Researcher: The target is a DUF4387 domain-containing protein from Alphaproteobacteria: MAARPLREIADIVRSKNAGPFRITFDILCKEKANYELIRSSGAITPQTVAKAYGLPVSEISSFFEIDMANAIKITIKRPRAQGSSGEGDMYGCQQHVPLMNIQIPIA

The starting nanobody, numbered sequentially along its chain, is: EVQLVESGGGLVQPGRSLTLSCAASGSFLDEYVYGWYRQAPGKQRELVAAINNGRTNYADSVKGRFTISRDNAKNSIYLQMNSLRPEDTALYYCARWNVLIPGEVYWGQGTQVTVSS

The predicted pose of the binder on its target:
Amino acid sequence: MAARPLREIADIVRSKNAGPFRITFDILCKEKANYELIRSSGAITPQTVAKAYGLPVSEISSFFEIDMANAIKITIKRPRAQGSSGEGDMYGCQQHVPLMNIQIPIA
Amino acid sequence: EVQLVESGGGLVQPGRSLTLSCAASGSFLDEYVYGWYRQAPGKQRELVAAINNGRTNYADSVKGRFTISRDNAKNSIYLQMNSLRPEDTALYYCARWNVLIPGEVYWGQGTQVTVSS
């Protein structure tokens, strides 16, 4: 009867740069049951993701629930203050941490 | 402290409708998700419907029959249950959690729905 972070339910949570001003996140599940738990919970929405990143919801440029692939794909506008020079993750892979920590209730 | 108080449960015949209400304390924040859960005898508690900022999600077993909604003026969450079936018989709980903060899910006391001839 507790909420658990997304990383404990999804099999893969990752991020990639989609050009200099966008980053794409993938939430991937091997098992349909885990995907449906995440999807039906209402915990992953444009609003909750925007809030997790400190962005207005208008900065969520796309949000797709891809049932056939047990996947949720999210693209956000990259915060302006972040440069690609000097980052430890050239593909923005470290930026998925706030998404991974979104709390999903588990019955 | 968060308080969630359910009402509207009862005994109804199959095929009929029922509306559950959940009076919530505090303000609706963007990071809050409200949900209706149910627990039938001998079964695990399961999510029925969830709402966050107008976006709704449903368990497959209730899609097309149940509608979750939120009334900001009354600080309340509703579950409209249409075309009720005996398998919808359960104790229904209102719940809230903050998606950004690790911690507890807040639950109401529950309201019983019994669908029987």

Modeller: All structures and binding effects here are computed predictions, not laboratory measurements.

Researcher: The binder's R55, in CDR2, lies against target T45, P46 and F63 and forms a salt bridge with E65. How does R55→Q compare with the starting baseline in affinity?

Modeller: It is predicted to fall far short, and no reliable bound arrangement emerges. Glutamine is shorter and neutral, so losing the charge pair with E65 is a likely cause.

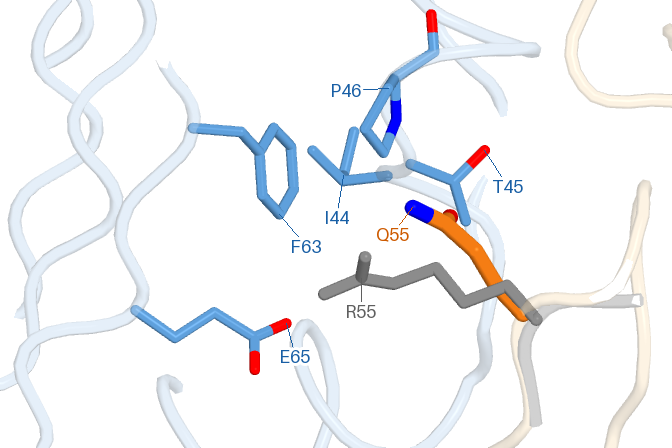
R55→Q overlaid on the earlier pose, with the old side chain gray, the new one orange, and target residues including T45, F63 and E65 blue. Throughout, dashed lines are the polar contacts of just the one model drawn; the text goes by what most predictions agree on, which may be fewer bonds.

Researcher: In CDR3, L100 contacts target K51 and A52, and P102 contacts Q103. Following L100→M + P102→Y, how does binding compare?

Modeller: Predicted binding is worse. M100 keeps A52 but loses K51, while Y102 touches target P5 and Q103. Leucine may fit that helix better, though either substitution could be responsible.

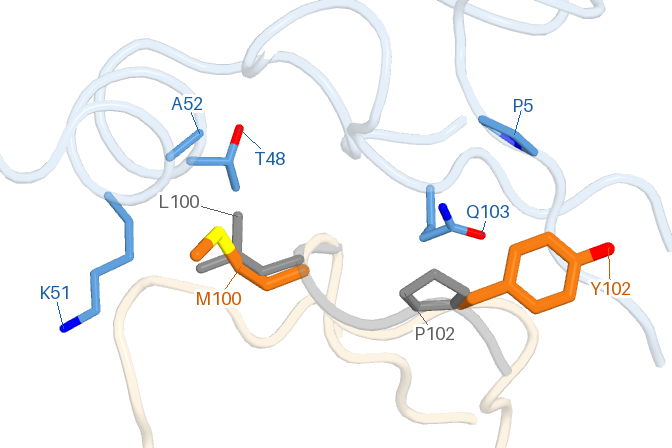
L100→M + P102→Y beside target P5, K51, A52 and Q103.

Researcher: V105, also in CDR3, rests on target A2 and A3. How does L100→W + V105→M stack up against the baseline?

Modeller: Far behind it in the prediction, with no dependable placement. Tryptophan may be too bulky for leucine's spot by K51 and A52, but its effect is not isolated.

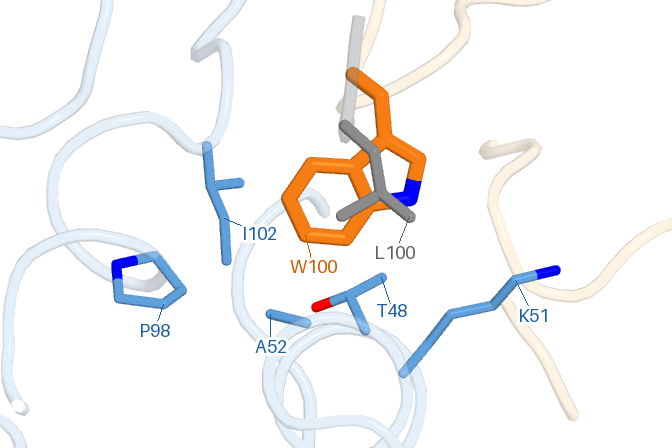
L100→W beside target T48, K51, A52 and I102.

Researcher: CDR2's N57 hydrogen-bonds to the target's R39 backbone and touches S40 and G42. CDR3's V99 nestles against target A43, T48 and I102, with a backbone-to-backbone hydrogen bond to Q103. Does N57→T + V99→L push affinity up or down?

Modeller: Sharply down, as modelled, and the complex is too uncertain to read contacts from. Leucine might crowd valine's niche, or the shorter threonine might miss R39.

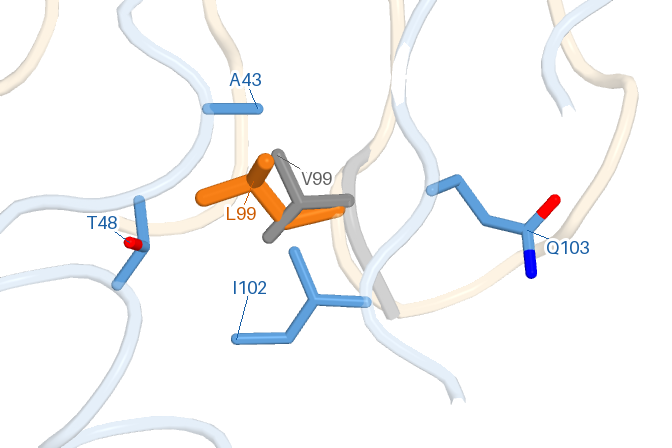
V99→L overlaid on the earlier pose, with target A43, T48, I102 and Q103.

Researcher: CDR1's L29 has no consistent target contact, while CDR2's N52 touches and hydrogen-bonds to target T45. After L29→S + N52→G, does the nanobody bind more or less avidly?

Modeller: More avidly, the prediction suggests, so this becomes the baseline. S29 hydrogen-bonds to target K51, and G52 just grazes G42. The binder repositions: its D30 reaches target Q47, its V33 reaches P105, and its framework L47 trades S40 and S41 for A107. The new bond, the room glycine leaves, or both may help.

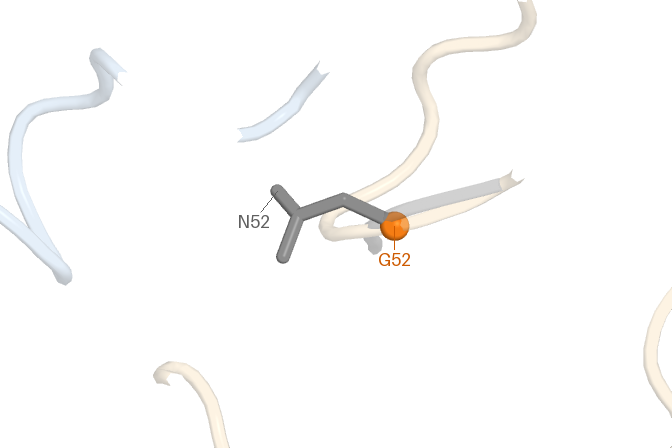
N52→G, with the old binder overlaid on the new pose.

Researcher: CDR1's E31 now forms a salt bridge with target K51, and CDR2's T56 brushes S40. True or false: E31→D + T56→P would outperform the baseline.

Modeller: False, it is expected to underperform badly. D31 keeps the bridge and P56 has no lasting contact, but the binder shifts, parting its S29 and D30 from K51. A shorter acid could tug CDR1 out of place, or proline could distort CDR2.

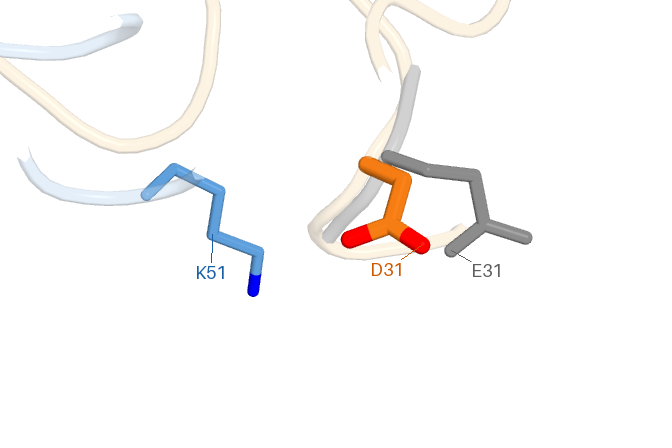
E31→D beside target K51, with the old binder overlaid on the new pose.

Researcher: CDR2's N53 hydrogen-bonds to the target's G42 backbone and touches T45, while V99 still occupies its niche. How does N53→Y + V99→A compare in affinity?

Modeller: Its computed affinity falls far short, with no trustworthy binding geometry. Alanine probably underfills the niche, and tyrosine may be hard to accommodate, but this mutant cannot separate the two.

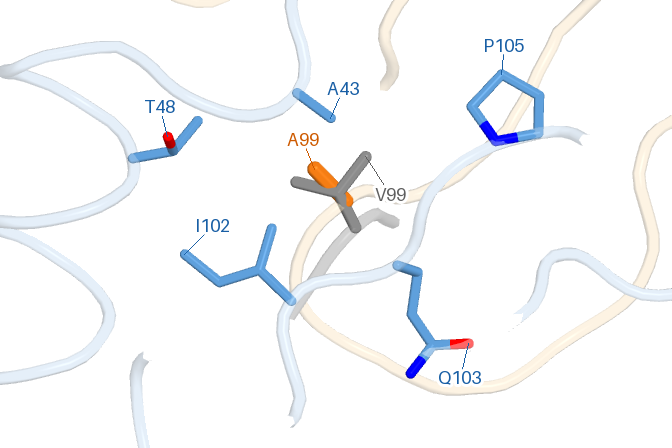
V99→A among target A43, T48, I102 and Q103.

Researcher: Binder S29 bonds to target K51, and binder N57 now touches and hydrogen-bonds to S40. Following S29→E + N57→H, how does binding compare?

Modeller: It is predicted to bind better, and both substitutions carry forward. E29 only skims K51, whereas H57 keeps the S40 interactions and adds target L37. Histidine plausibly suits this helix by combining a polar group with a flat ring for packing, although glutamate's charge near K51 could also contribute.

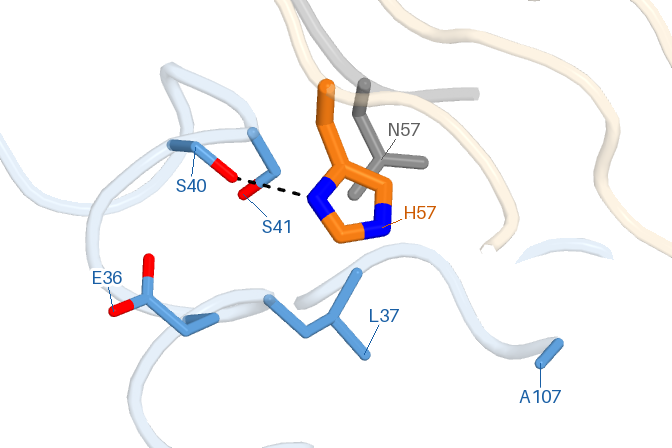
N57→H beside target E36, L37, S40 and S41.

Researcher: Binder R55 now hydrogen-bonds to the target's R39 backbone, lies along S40, G42 and T45, and pairs with E65. CDR3's I101 hardly reaches target Q103. How does R55→Q + I101→L stack up?

Modeller: Far behind in predicted binding. Q55 retains only G42, and L101 stays peripheral. Since R55→Q alone was also damaging, the lost interactions at 55 are the likelier cause.

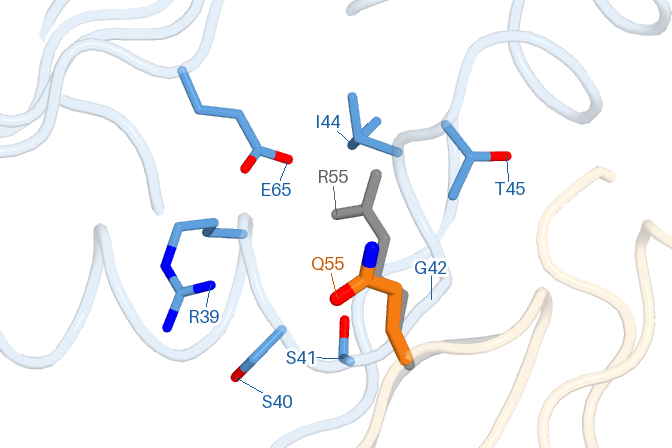
R55→Q beside target R39, G42, T45 and E65.

Researcher: What about N53→M alone, replacing the asparagine that meets target G42 and T45? Does affinity go up or down?

Modeller: Steeply down, by prediction. M53 touches target Q47 instead, the G42 hydrogen bond disappears, and binder R55 loses S40. A long nonpolar side chain seems ill suited beside this polar backbone.

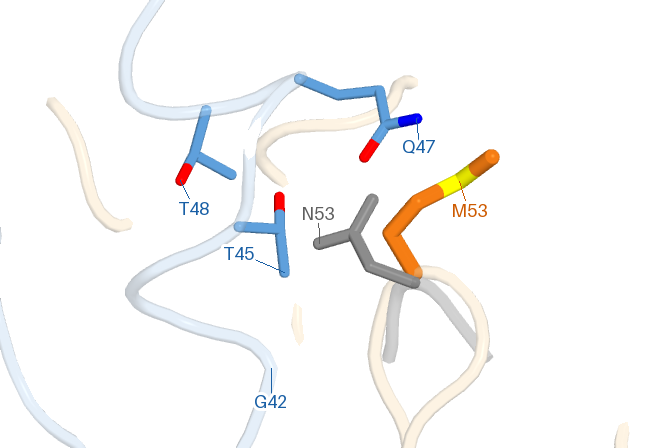
N53→M beside target G42, T45, Q47 and T48.

Researcher: CDR3's N98 and I101 make only glancing contact with target Q103. After N98→G + I101→M, is binding more or less avid?

Modeller: Much less avid, as modelled, with no convincing complex. Such faint contacts do not explain that. Perhaps glycine loosens the loop that presents V99 and L100.

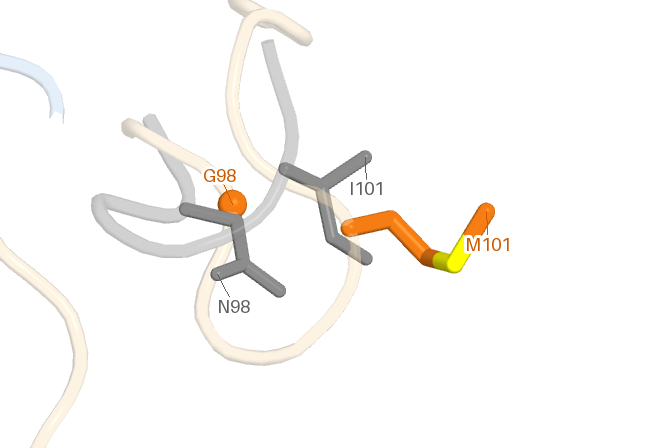
N98→G + I101→M overlaid on the earlier pose.

Researcher: CDR3's W97 now leans on target A3 and P105. True or false: W97→L would outperform the baseline.

Modeller: True, according to the prediction, and it becomes the baseline. L97 keeps both contacts and adds target A2, while binder V99 gains packing against Q103. The smaller hydrophobic side chain may let CDR3 settle more snugly.

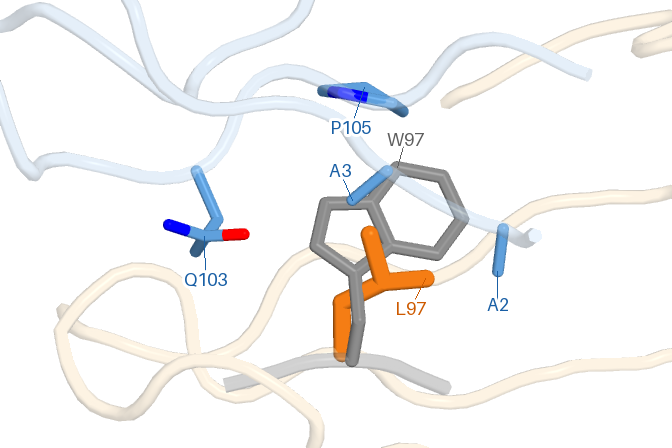
W97→L among target A2, A3, Q103 and P105.

Researcher: Binder G52 lightly brushes target S41 and G42, and binder V105 touches A2. How does G52→T + V105→T compare in affinity?

Modeller: It is expected to fall short. T105 keeps A2 and T52 presses on G42, but binder V33 and N53 lose their G42 interactions. Threonine at 52 may displace its neighbours, though a cost at 105 remains possible.

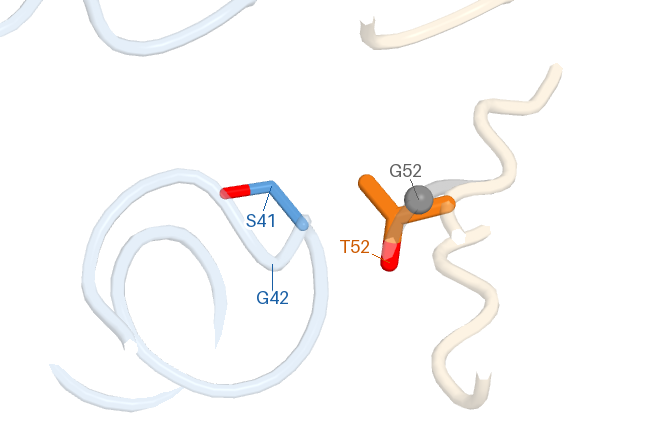
G52→T beside target S41 and G42.

Researcher: CDR1's D30 sits against target Q47 and K51. Following D30→Q, how does binding compare?

Modeller: Computed binding is comparable, so the baseline stays. Q30 keeps Q47 and loses K51, suggesting that a negative charge here is dispensable.

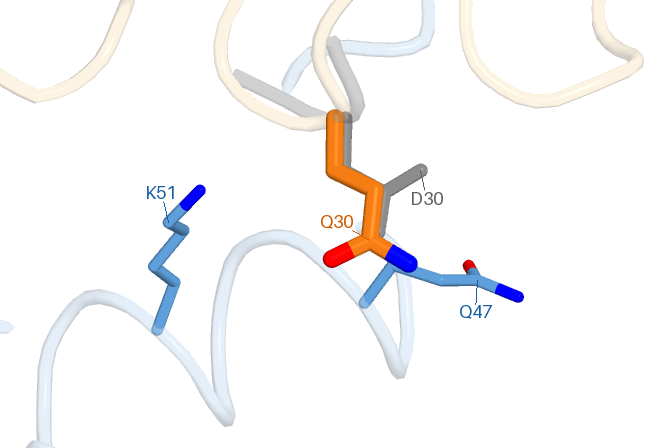
D30→Q beside target Q47 and K51.

Researcher: At the same spot, how does D30→S stack up?

Modeller: Roughly level in the prediction, so D30 remains. S30 touches Q47 and hydrogen-bonds to K51, apparently an even trade.

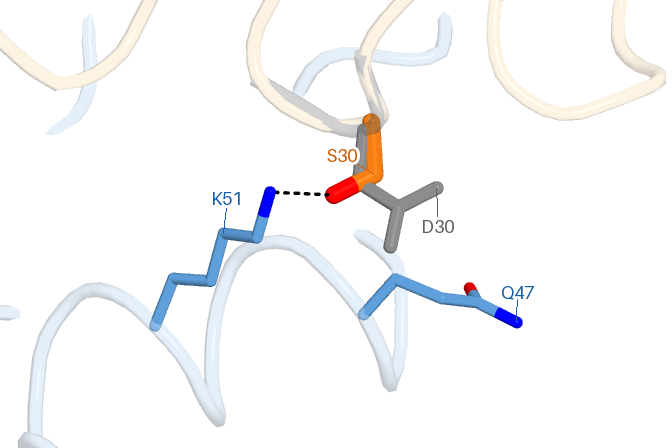
D30→S beside target Q47 and K51.

Researcher: Binder P102 still rests on target Q103. Does P102→T push affinity up or down?

Modeller: Neither direction, as computed, and it is not adopted. T102 keeps the contact and adds a hydrogen bond to Q103, which may merely replace bonds to water.

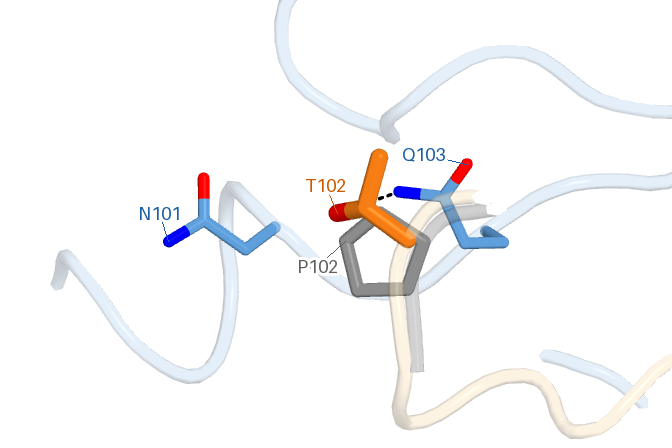
P102→T beside target N101 and Q103.

Researcher: Binder N53 and R55 still hydrogen-bond to the target backbone at G42 and R39 respectively, and R55 pairs with E65. After N53→E + R55→K, is binding more or less avid?

Modeller: Apparently neither; predicted binding looks unchanged, and the baseline stands. K55 preserves the backbone bond and salt bridge despite approaching R39's positive charge. E53 makes no persistent contact, so the G42 bond seems expendable in this pairing, and its loss may not fully explain N53→M.

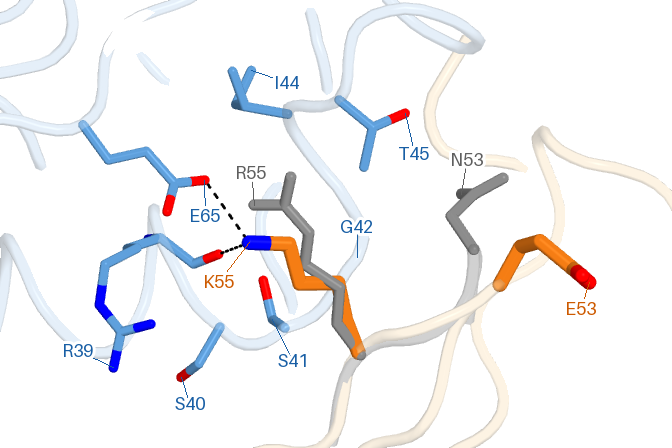
N53→E + R55→K beside target R39, G42, T45 and E65.

Researcher: Which design comes out best overall?

Modeller: The one carrying L29→E + N52→G + N57→H + W97→L. It is predicted to bind far better than the start, with a confidently modelled interface: EVQLVESGGGLVQPGRSLTLSCAASGSFEDEYVYGWYRQAPGKQRELVAAIGNGRTHYADSVKGRFTISRDNAKNSIYLQMNSLRPEDTALYYCARLNVLIPGEVYWGQGTQVTVSS

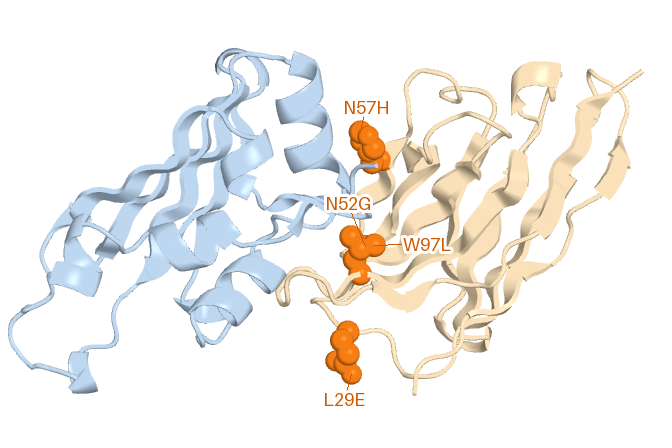
The final complex, with the target pale blue, the binder pale orange, and side chains that differ from the start as orange spheres.

Researcher: What does this target want from a binder?

Modeller: The predictions favor medium-sized aliphatic side chains in CDR3: L97 against target A2, A3 and P105, V99 against A43, T48 and I102 with its backbone bonded to Q103, and L100 against K51 and A52.

In CDR2 they favor a positive side chain at 55 to meet target E65, and asparagine over methionine at 53. Glycine at 52 and histidine at 57, the latter against target L37 and S40, also look suitable, though each arrived with a substitution at 29. In CDR1, E31 pairs with target K51, while binder positions 30 and 102 accept the polar replacements tried without gain.

The clearest things to avoid are neutralizing 55 and placing methionine at 53. Resizing V99, replacing L100, or introducing proline at 56 or glycine at 98 also accompanies weaker predicted binding, though only in paired substitutions.